The target was an ester cyclase from Actinomycetes.

Target sequence: MSAIENKAVVQEFYDQWNAGTIDFERLVDADVANHQPDRDPERGLDNFRRAIQGVVTAVPDSKWTTIRLIAEGDLVVCHNTWSGTYGGDVFRGIPTVEGSRFSVEHVHIYRLTEGRIAEHWVVRDDLGMMVQIGAVSTPK

Starting binder sequence: SEFDILDYIIEVHLNQLKPFLPEKIRKKLRKYYLKQKDKMKQKEDIYPMQRFSERLVKKILDKDSFIKN

Folding the sequences together gives this model.
């Protein structure tokens, strides 16, 4: 698959997420590896679907807005904004301002195999999110 | 494209840390990440950056005083 085609798969994944209609079987490899720090990757489409459902549960109005897509070989980097309303009043044991809106940048890295997402890594702005939902303050 | 993906990811990560870490520490991190680029490519592992971010979050949640002042 070309770099253009791989970028299109990743963009369509986020378009479908925003629409609530992700076609996992078409866009994602059955053995997809979802990487995490300090743990082995979670593998398989069911685990990937479950991780995404966790995000939707916490932030039902999640919206992803693409800043830039970069392809190199079989990798696609999606630099995007994640925005929504945090549905809880606690984040990792810290009280938050209930119903706070946030908008933070993420960098997602995908490996594509035969036009399907086969691996995923992410660099998140969790600190930015926590400031915006009232869990922590920035230094002065 | 001849764009270096890891350099891009490193700079986005470091930019996100600006409100929380002084420039002196961010310069040390950049140097550390640049030294690790070959390992990141070979192992396909951005764990140093993601791991640092999660450790920093945990440190702030445990101490809370790191950010407030």
């Amino acid at each position: 698959m070309s770099a253009i085609e791989n970028k299109a798969v990743v963009q369509e994944f986020y378009d479908q997420w925003n629409a609530g209609t992700i076609d996992f079987e078409r866009l994602v490899d059955a053995d997809v590896a979802n990487h995490q720090p300090d743990r082995d990757p979670e593998r398989g489409l069911d685990n990937f679907r479950r991780a995404i459902q966790g995000v939707v549960t916490a932030v039902p109005d999640s919206k992803w807005t693409t800043i830039r897509l970069i392809a190199e070989g079989d990798l696609v980097v999606c630099h995007n904004t994640w925005s929504g309303t945090y549905g809880g009043d606690v984040f990792r044991g810290i009280p938050t301002v209930e119903g706070s809106r946030f908008s933070v940048e993420h960098v997602h890295i995908y490996r594509l195999t035969e036009g399907r997402i086969a691996e995923h890594w992410v660099v998140r702005d969790d600190l930015g999110m926590m400031v915006q939902i009232g869990a922590v303050s920035t230094p002065k | 494209s001849e764009f270096d993906i890891l350099d891009y990811i490193i700079e986005v990560h470091l930019n996100q840390l600006k409100p929380f870490l002084p420039e002196k520490i961010r310069k040390k991190l950049r140097k550390y990440y640049l030294k690790q680029k070959d390992k990141m490519k070979q192992k396909e592992d951005i764990y140093p950056m993601q791991r640092f971010s999660e450790r920093l979050v945990k440190k702030i949640l445990d101490k809370d005083s790191f950010i407030k002042n």

All structures and binding outcomes here were predicted by computation, and none was measured in an assay.

## Step 1: E54L and L56Y

Both mutations lay in helix 3 of the starting binder, which served as the first reference. E54 had touched target P37 and formed a salt bridge with target R124, while L56 had rested against target L127.

The pair was expected to hurt binding and was dropped. The mutant could not be placed reliably on the target, so the lost salt bridge and the bulkier tyrosine both remained possible causes.

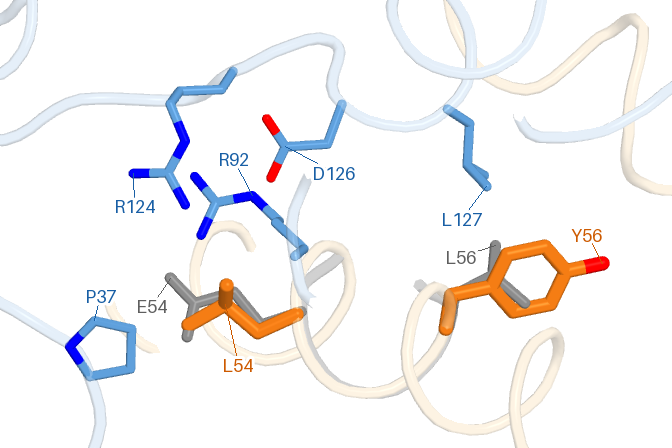
E54L and L56Y near target P37, R124 and L127, with old side chains in gray, new ones in orange and target residues in blue. The close-ups each come from a single predicted structure, whose polar contacts are dashed; the discussion ignores those that don't recur across predictions.

## Step 2: F20Y and L56A

Binder F20, in a loop, had contacted target L127, V131 and T138, and binder L56 had shared L127 with it.

This combination was also expected to hurt and was discarded. Y20 kept target L127, reached P139 and hydrogen-bonded to the G128 backbone, but A56 made no consistent contact. Reduced hydrophobic burial may have outweighed the new bond.

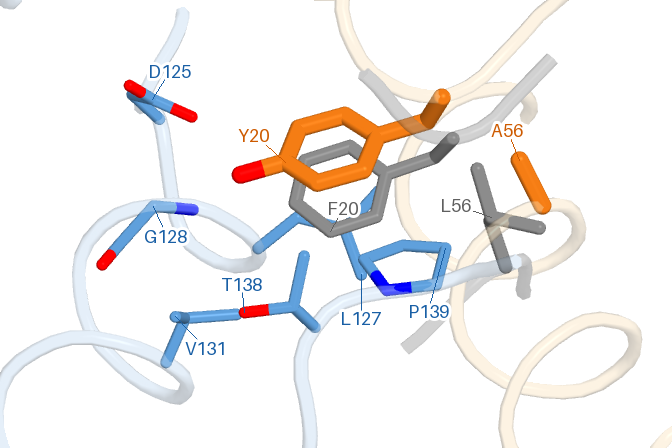
F20Y and L56A with target L127, G128, V131 and P139.

## Step 3: L61V

In binder helix 3, L61 had lain against target I94 and M130.

The shorter side chain was expected to help, and this design became the reference. V61 touched only I94. Elsewhere, binder F3 gained target R68, and binder Y47 gained target W121 while losing a hydrogen bond to H35. The binder may have settled differently, but the contacts offered no clear explanation.

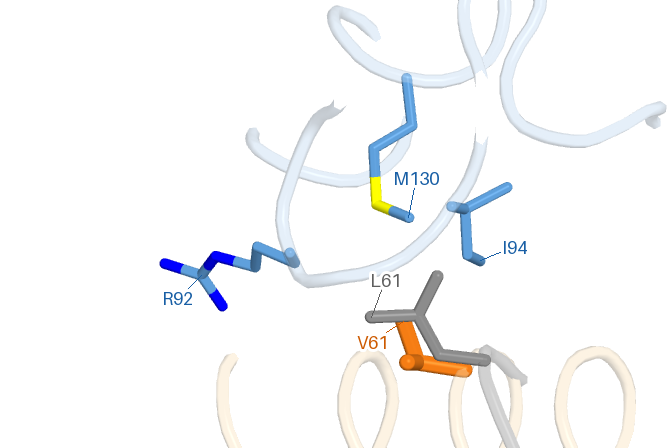
L61V beside target I94 and M130.

## Step 4: S1R and I5K

Binder S1 had made no lasting contact, whereas I5, in helix 1, had sat against target E72 and V77.

These mutations were expected to hurt greatly and were rejected. No reliable binding arrangement emerged. Placing a charge against the nonpolar V77 was a plausible cause, even with acidic E72 nearby, though S1R was not tested alone.

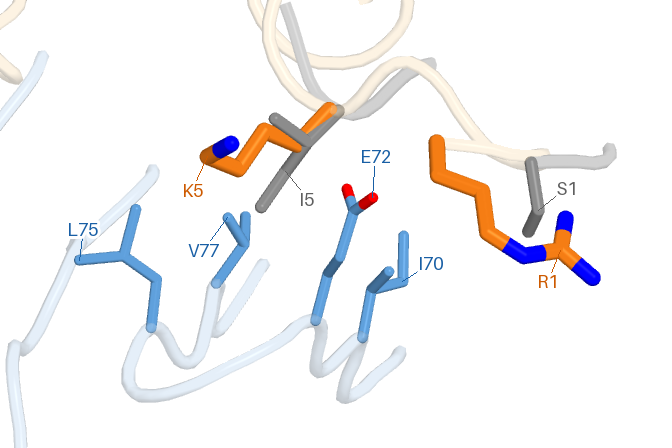
I5K and S1R with target I70, E72, L75 and V77.

## Step 5: R51D

R51, in binder helix 3, had formed a salt bridge with target D38.

Reversing the charge was expected to hurt, so arginine stayed. D51 put a carboxylate beside that of D38, probably turning attraction into repulsion. Binder Q50 also lost its hydrogen bond to the target R124 backbone.

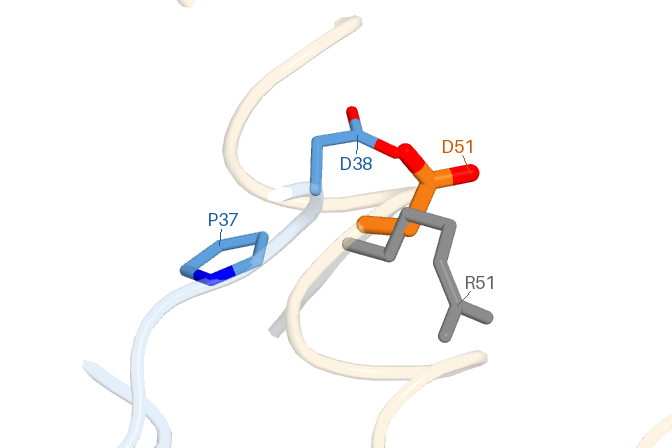
R51D near target P37 and D38.

## Step 6: Q16N

Binder Q16, in helix 1, had hydrogen-bonded to the target E105 backbone and touched D125.

Asparagine was expected to help and entered the reference. It preserved both interactions, and binder F20 gained contact with target G128. A shorter amide may have done the same job with less flexibility to give up.

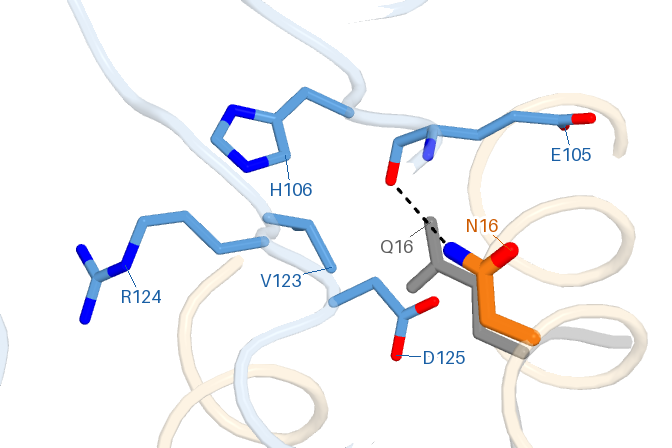
Q16N near target E105 and D125.

## Step 7: I46Y and I60V

Binder I46, in the loop before helix 3, had touched target W121. Within that helix, I60 had contacted target L127 and V136.

Together the mutations were expected to help greatly, and both were carried forward. Y46 spanned target I109 and W121, while V60 kept the same partners. Binder Y47 gained target V122, and binder Q50 gained target R124 and a hydrogen bond to D126. The aromatic ring plausibly covered this hydrophobic patch better, although this step could not separate the mutations.

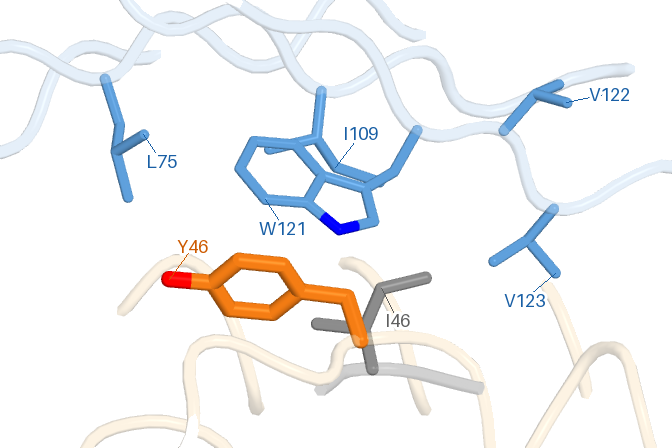
I46Y with target L75, I109 and W121.

## Step 8: S53Y

S53, in binder helix 3, had only grazed target R124.

Tyrosine was expected to make little difference and was not kept. It lay along target D125, D126 and L127, hydrogen-bonding to D125 and to the backbone of the latter two. However, binder Q50 lost its contact with target R124 and its bond to D126, so gains and losses may have cancelled.

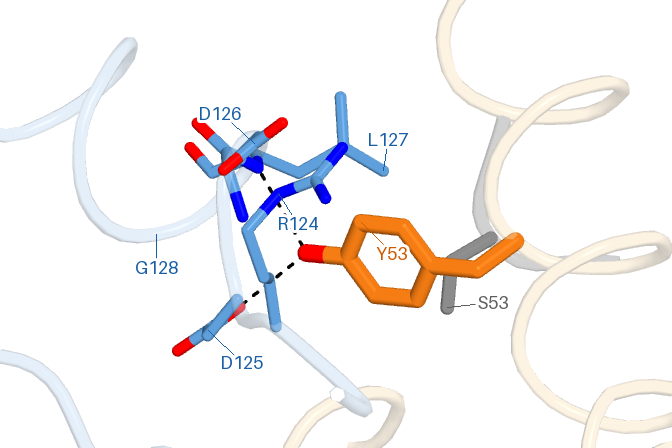
S53Y alongside target R124, D125, D126 and L127.

## Step 9: F3Y and N16L

Near the binder's N-terminus, F3 had rested on target R68 and I70. Binder N16 had bonded to the target E105 backbone and touched D125.

Binding was expected to stay about the same, and the reference stood. Y3 retained only I70, while L16 touched E105 and D125 without the hydrogen bond. That bond therefore seemed dispensable, unless F3Y masked its loss.

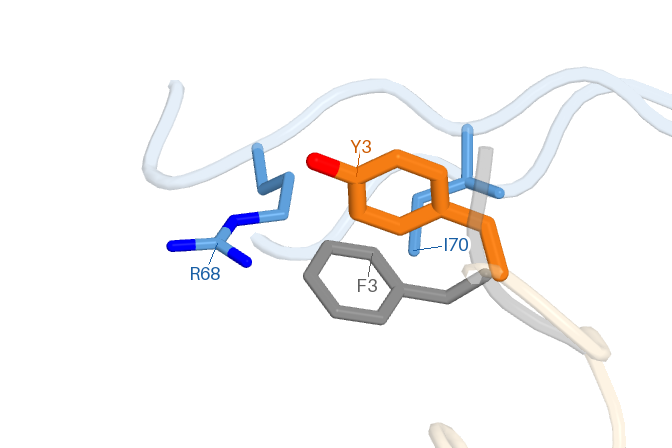
F3Y beside target R68 and I70.

## Step 10: E44Q

Binder loop residue E44 had formed a salt bridge with target R111 while sitting near the negatively charged E119.

Removing the charge was expected to neither help nor hurt, and glutamate stayed. Q44 hydrogen-bonded to R111. Relief of the repulsion from E119 probably offset the lost salt bridge.

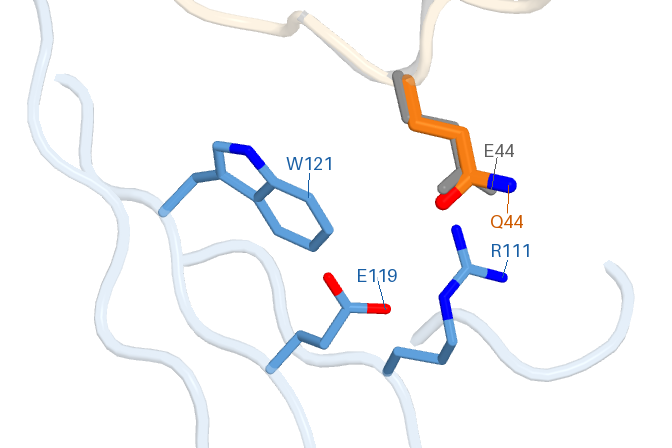
E44Q with target R111, E119 and W121.

## Step 11: L56A

Binder L56, still in contact with target L127, was now mutated alone.

Alanine was expected to hurt and was set aside. It still reached L127, but a methyl group presumably buried less surface, and binder Y47 lost target V122. This suggested that L56A had contributed to the setback in step 2.

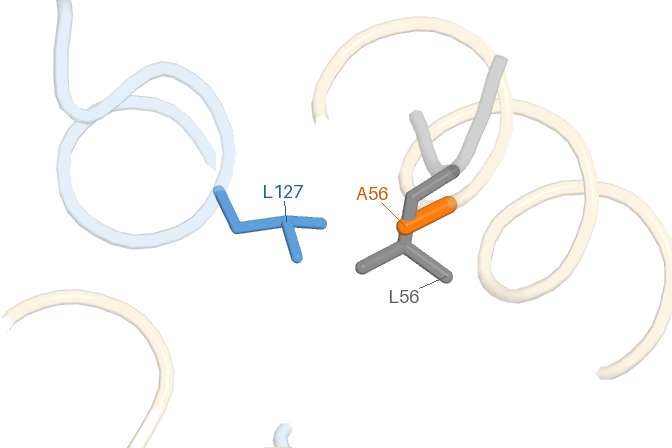
L56A next to target L127.

## Step 12: Y47F

Y47, in binder helix 3, had contacted target H35, Q36, P37, W121 and V122, with hydrogen bonds to the backbone of H35 and V122.

Deleting its hydroxyl was expected to have little effect, and tyrosine was retained. F47 lost the hydrogen bonds and V122 but kept the other partners, suggesting that the ring supplied most of the benefit.

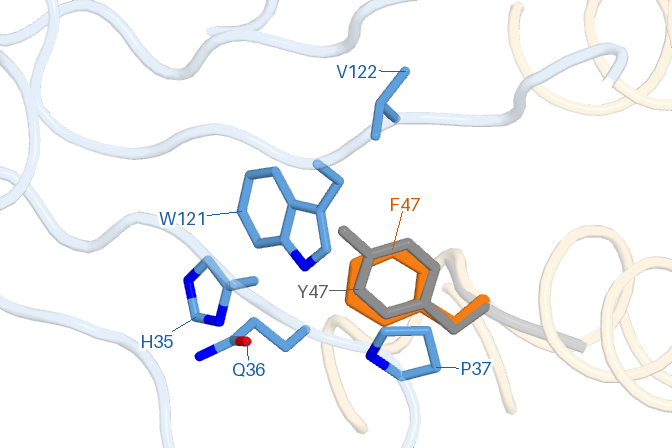
Y47F among target H35, Q36, P37, W121 and V122.

## Step 13: E44N and Y46H

In the same binder loop, E44 had paired with target R111, and Y46 had covered target I109 and W121.

The pair was expected to hurt severely and was abandoned. Neither new residue held a stable contact, the binder moved, and its Y47 lost target H35. Since neutralizing position 44 had been tolerated, the smaller, more polar ring at 46 was the likelier cause, though asparagine may also have been too short to reach R111.

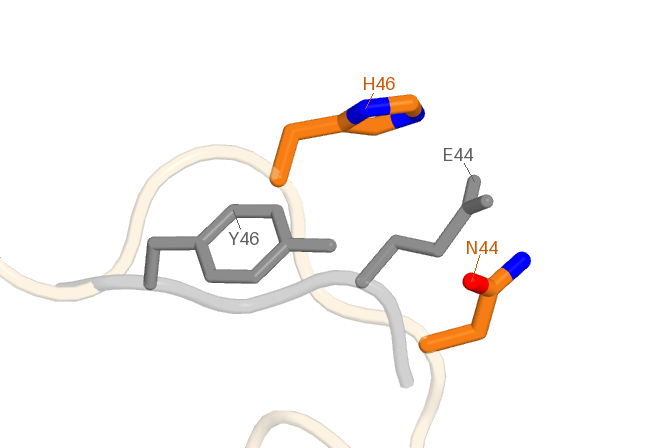
Y46H and E44N, with the old binder overlaid on the new pose and no target residue near enough to draw.

## Step 14: V60I

Binder V60 had contacted target L127 and V136, and this mutation restored the original isoleucine.

No real change in binding was expected, so valine remained. I60 touched the same residues. With either side chain serving here, the large gain in step 7 could be attributed mainly to I46Y.

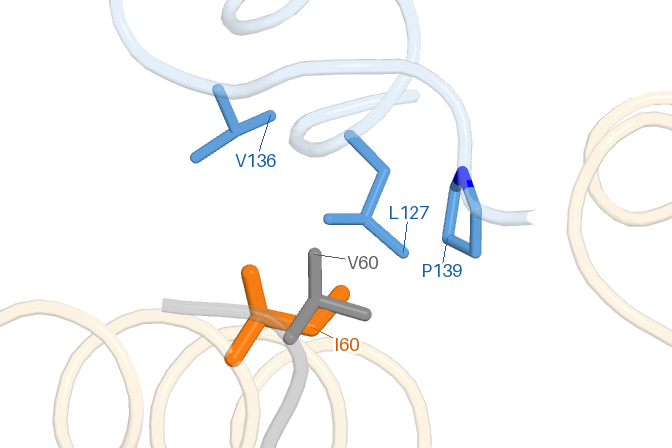
V60I near target L127, V136 and P139.

## Step 15: Y8R

Y8, in binder helix 1, had lain across target R68, I70 and H79 and hydrogen-bonded to H79.

Arginine was expected to hurt greatly and was rejected. It kept I70 and the bond to H79 but brought a positive charge near R68, with which binder F3 lost contact. Repulsion and the missing aromatic face probably both mattered.

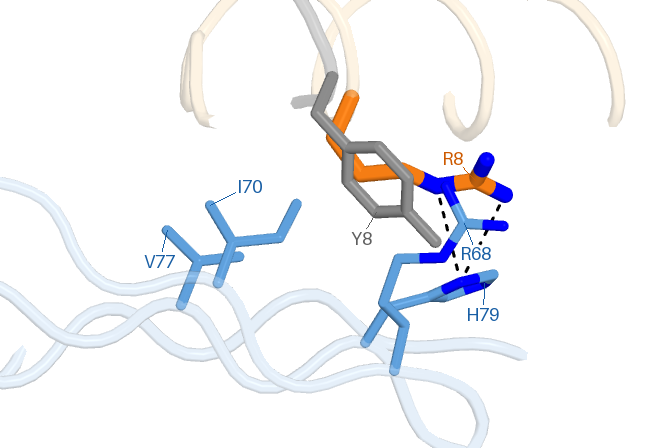
Y8R with target R68, I70, V77 and H79.

## Step 16: P19G and Q42F

Binder loop residue P19 had just brushed target P139, and Q42, in helix 2, had had no regular partner.

A large loss of binding was expected, and neither mutation was kept. G19 remained marginal, while F42 reached target I109 and W121. The binder shifted, its F3 losing target R68 and its I5 losing I70. F42 may have competed with binder Y46 for the same patch, or glycine may have loosened the loop.

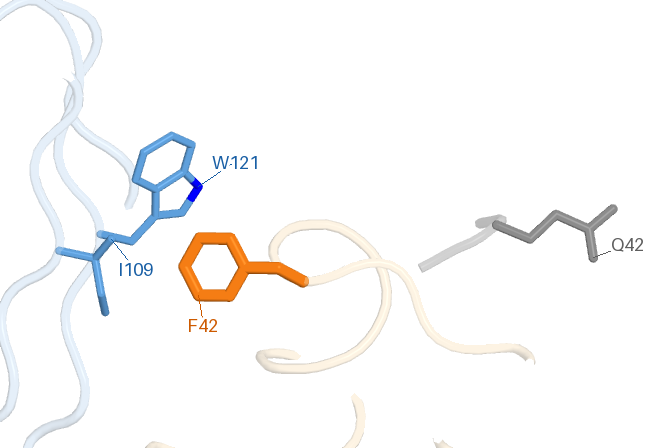
Q42F near target I109 and W121, with the old binder overlaid on the new pose.

## Step 17: S1Q

Binder S1 had made only glancing contact with target R68.

Glutamine was expected to leave binding much as it was and was not adopted. It found no lasting partner, consistent with a terminus that contributed little.

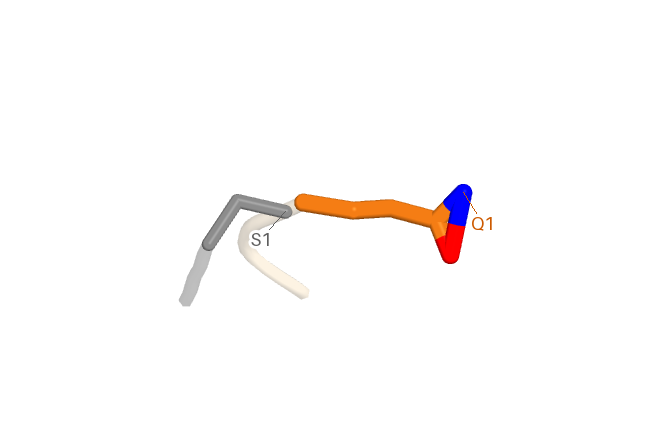
S1Q, with no target residue near enough to draw.

## Step 18: Y47P and R51N

Binder Y47 had bridged the target's H35–P37 loop and the strand bearing W121 and V122. Binder R51 had paired with target D38.

These mutations were expected to hurt and were dropped. P47 made no sustained contact, and N51 replaced the salt bridge with hydrogen bonds to the D38 side chain and backbone. Binder Q50 also lost its bond to target D126. Losing the ring and the charge could each have contributed.

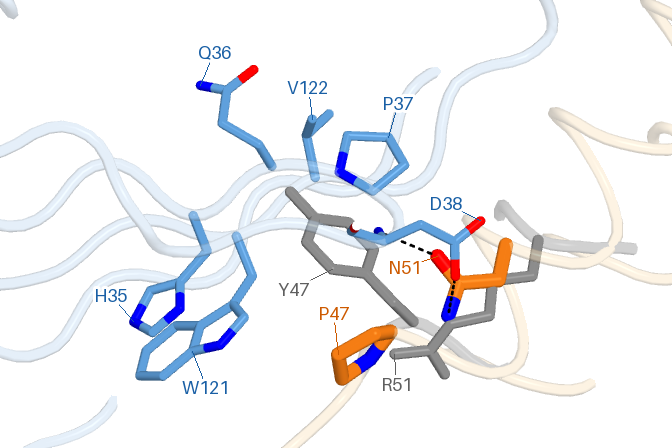
Y47P and R51N with target H35, P37, D38 and W121.

## The final design

The best design came from step 7 and carried Q16N, I46Y, I60V and L61V. It was expected to bind far better than the starting binder, and its interface was predicted with confidence.

Final binder sequence: SEFDILDYIIEVHLNNLKPFLPEKIRKKLRKYYLKQKDKMKQKEDYYPMQRFSERLVKKVVDKDSFIKN

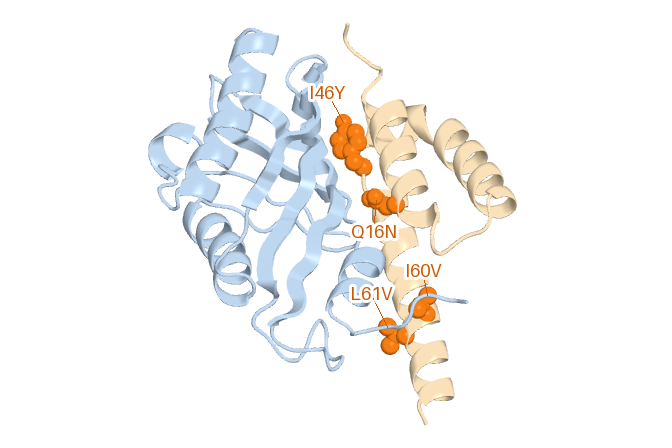
The whole final complex, with the target in pale blue, the binder in pale orange and side chains that differ from the start as orange spheres.

## What the target wanted

The predictions favored nonpolar and aromatic cover of the target's strands. Binder I5, Y8, I9 and V12 covered the surface around target I70, V77, H79 and V107. Tyrosine at binder position 46, over target I109 and W121, gave the clearest gain, and either tyrosine or phenylalanine suited position 47.

Around target L127, the predictions favored keeping binder L56, with valine or isoleucine at 60. Valine was preferred to leucine at binder position 61, against target I94. Among polar positions, binder R51 suited target D38, asparagine surpassed glutamine at binder position 16, and either glutamate or glutamine served at 44.

The predictions argued against arginine at binder position 8, aspartate at 51 and alanine at 56. Less certainly, because they came in pairs, they disfavored lysine at 5, phenylalanine at 42, histidine at 46, proline at 47, and leucine at 54 with tyrosine at 56. Extra hydrogen bonds alone did not ensure stronger predicted binding.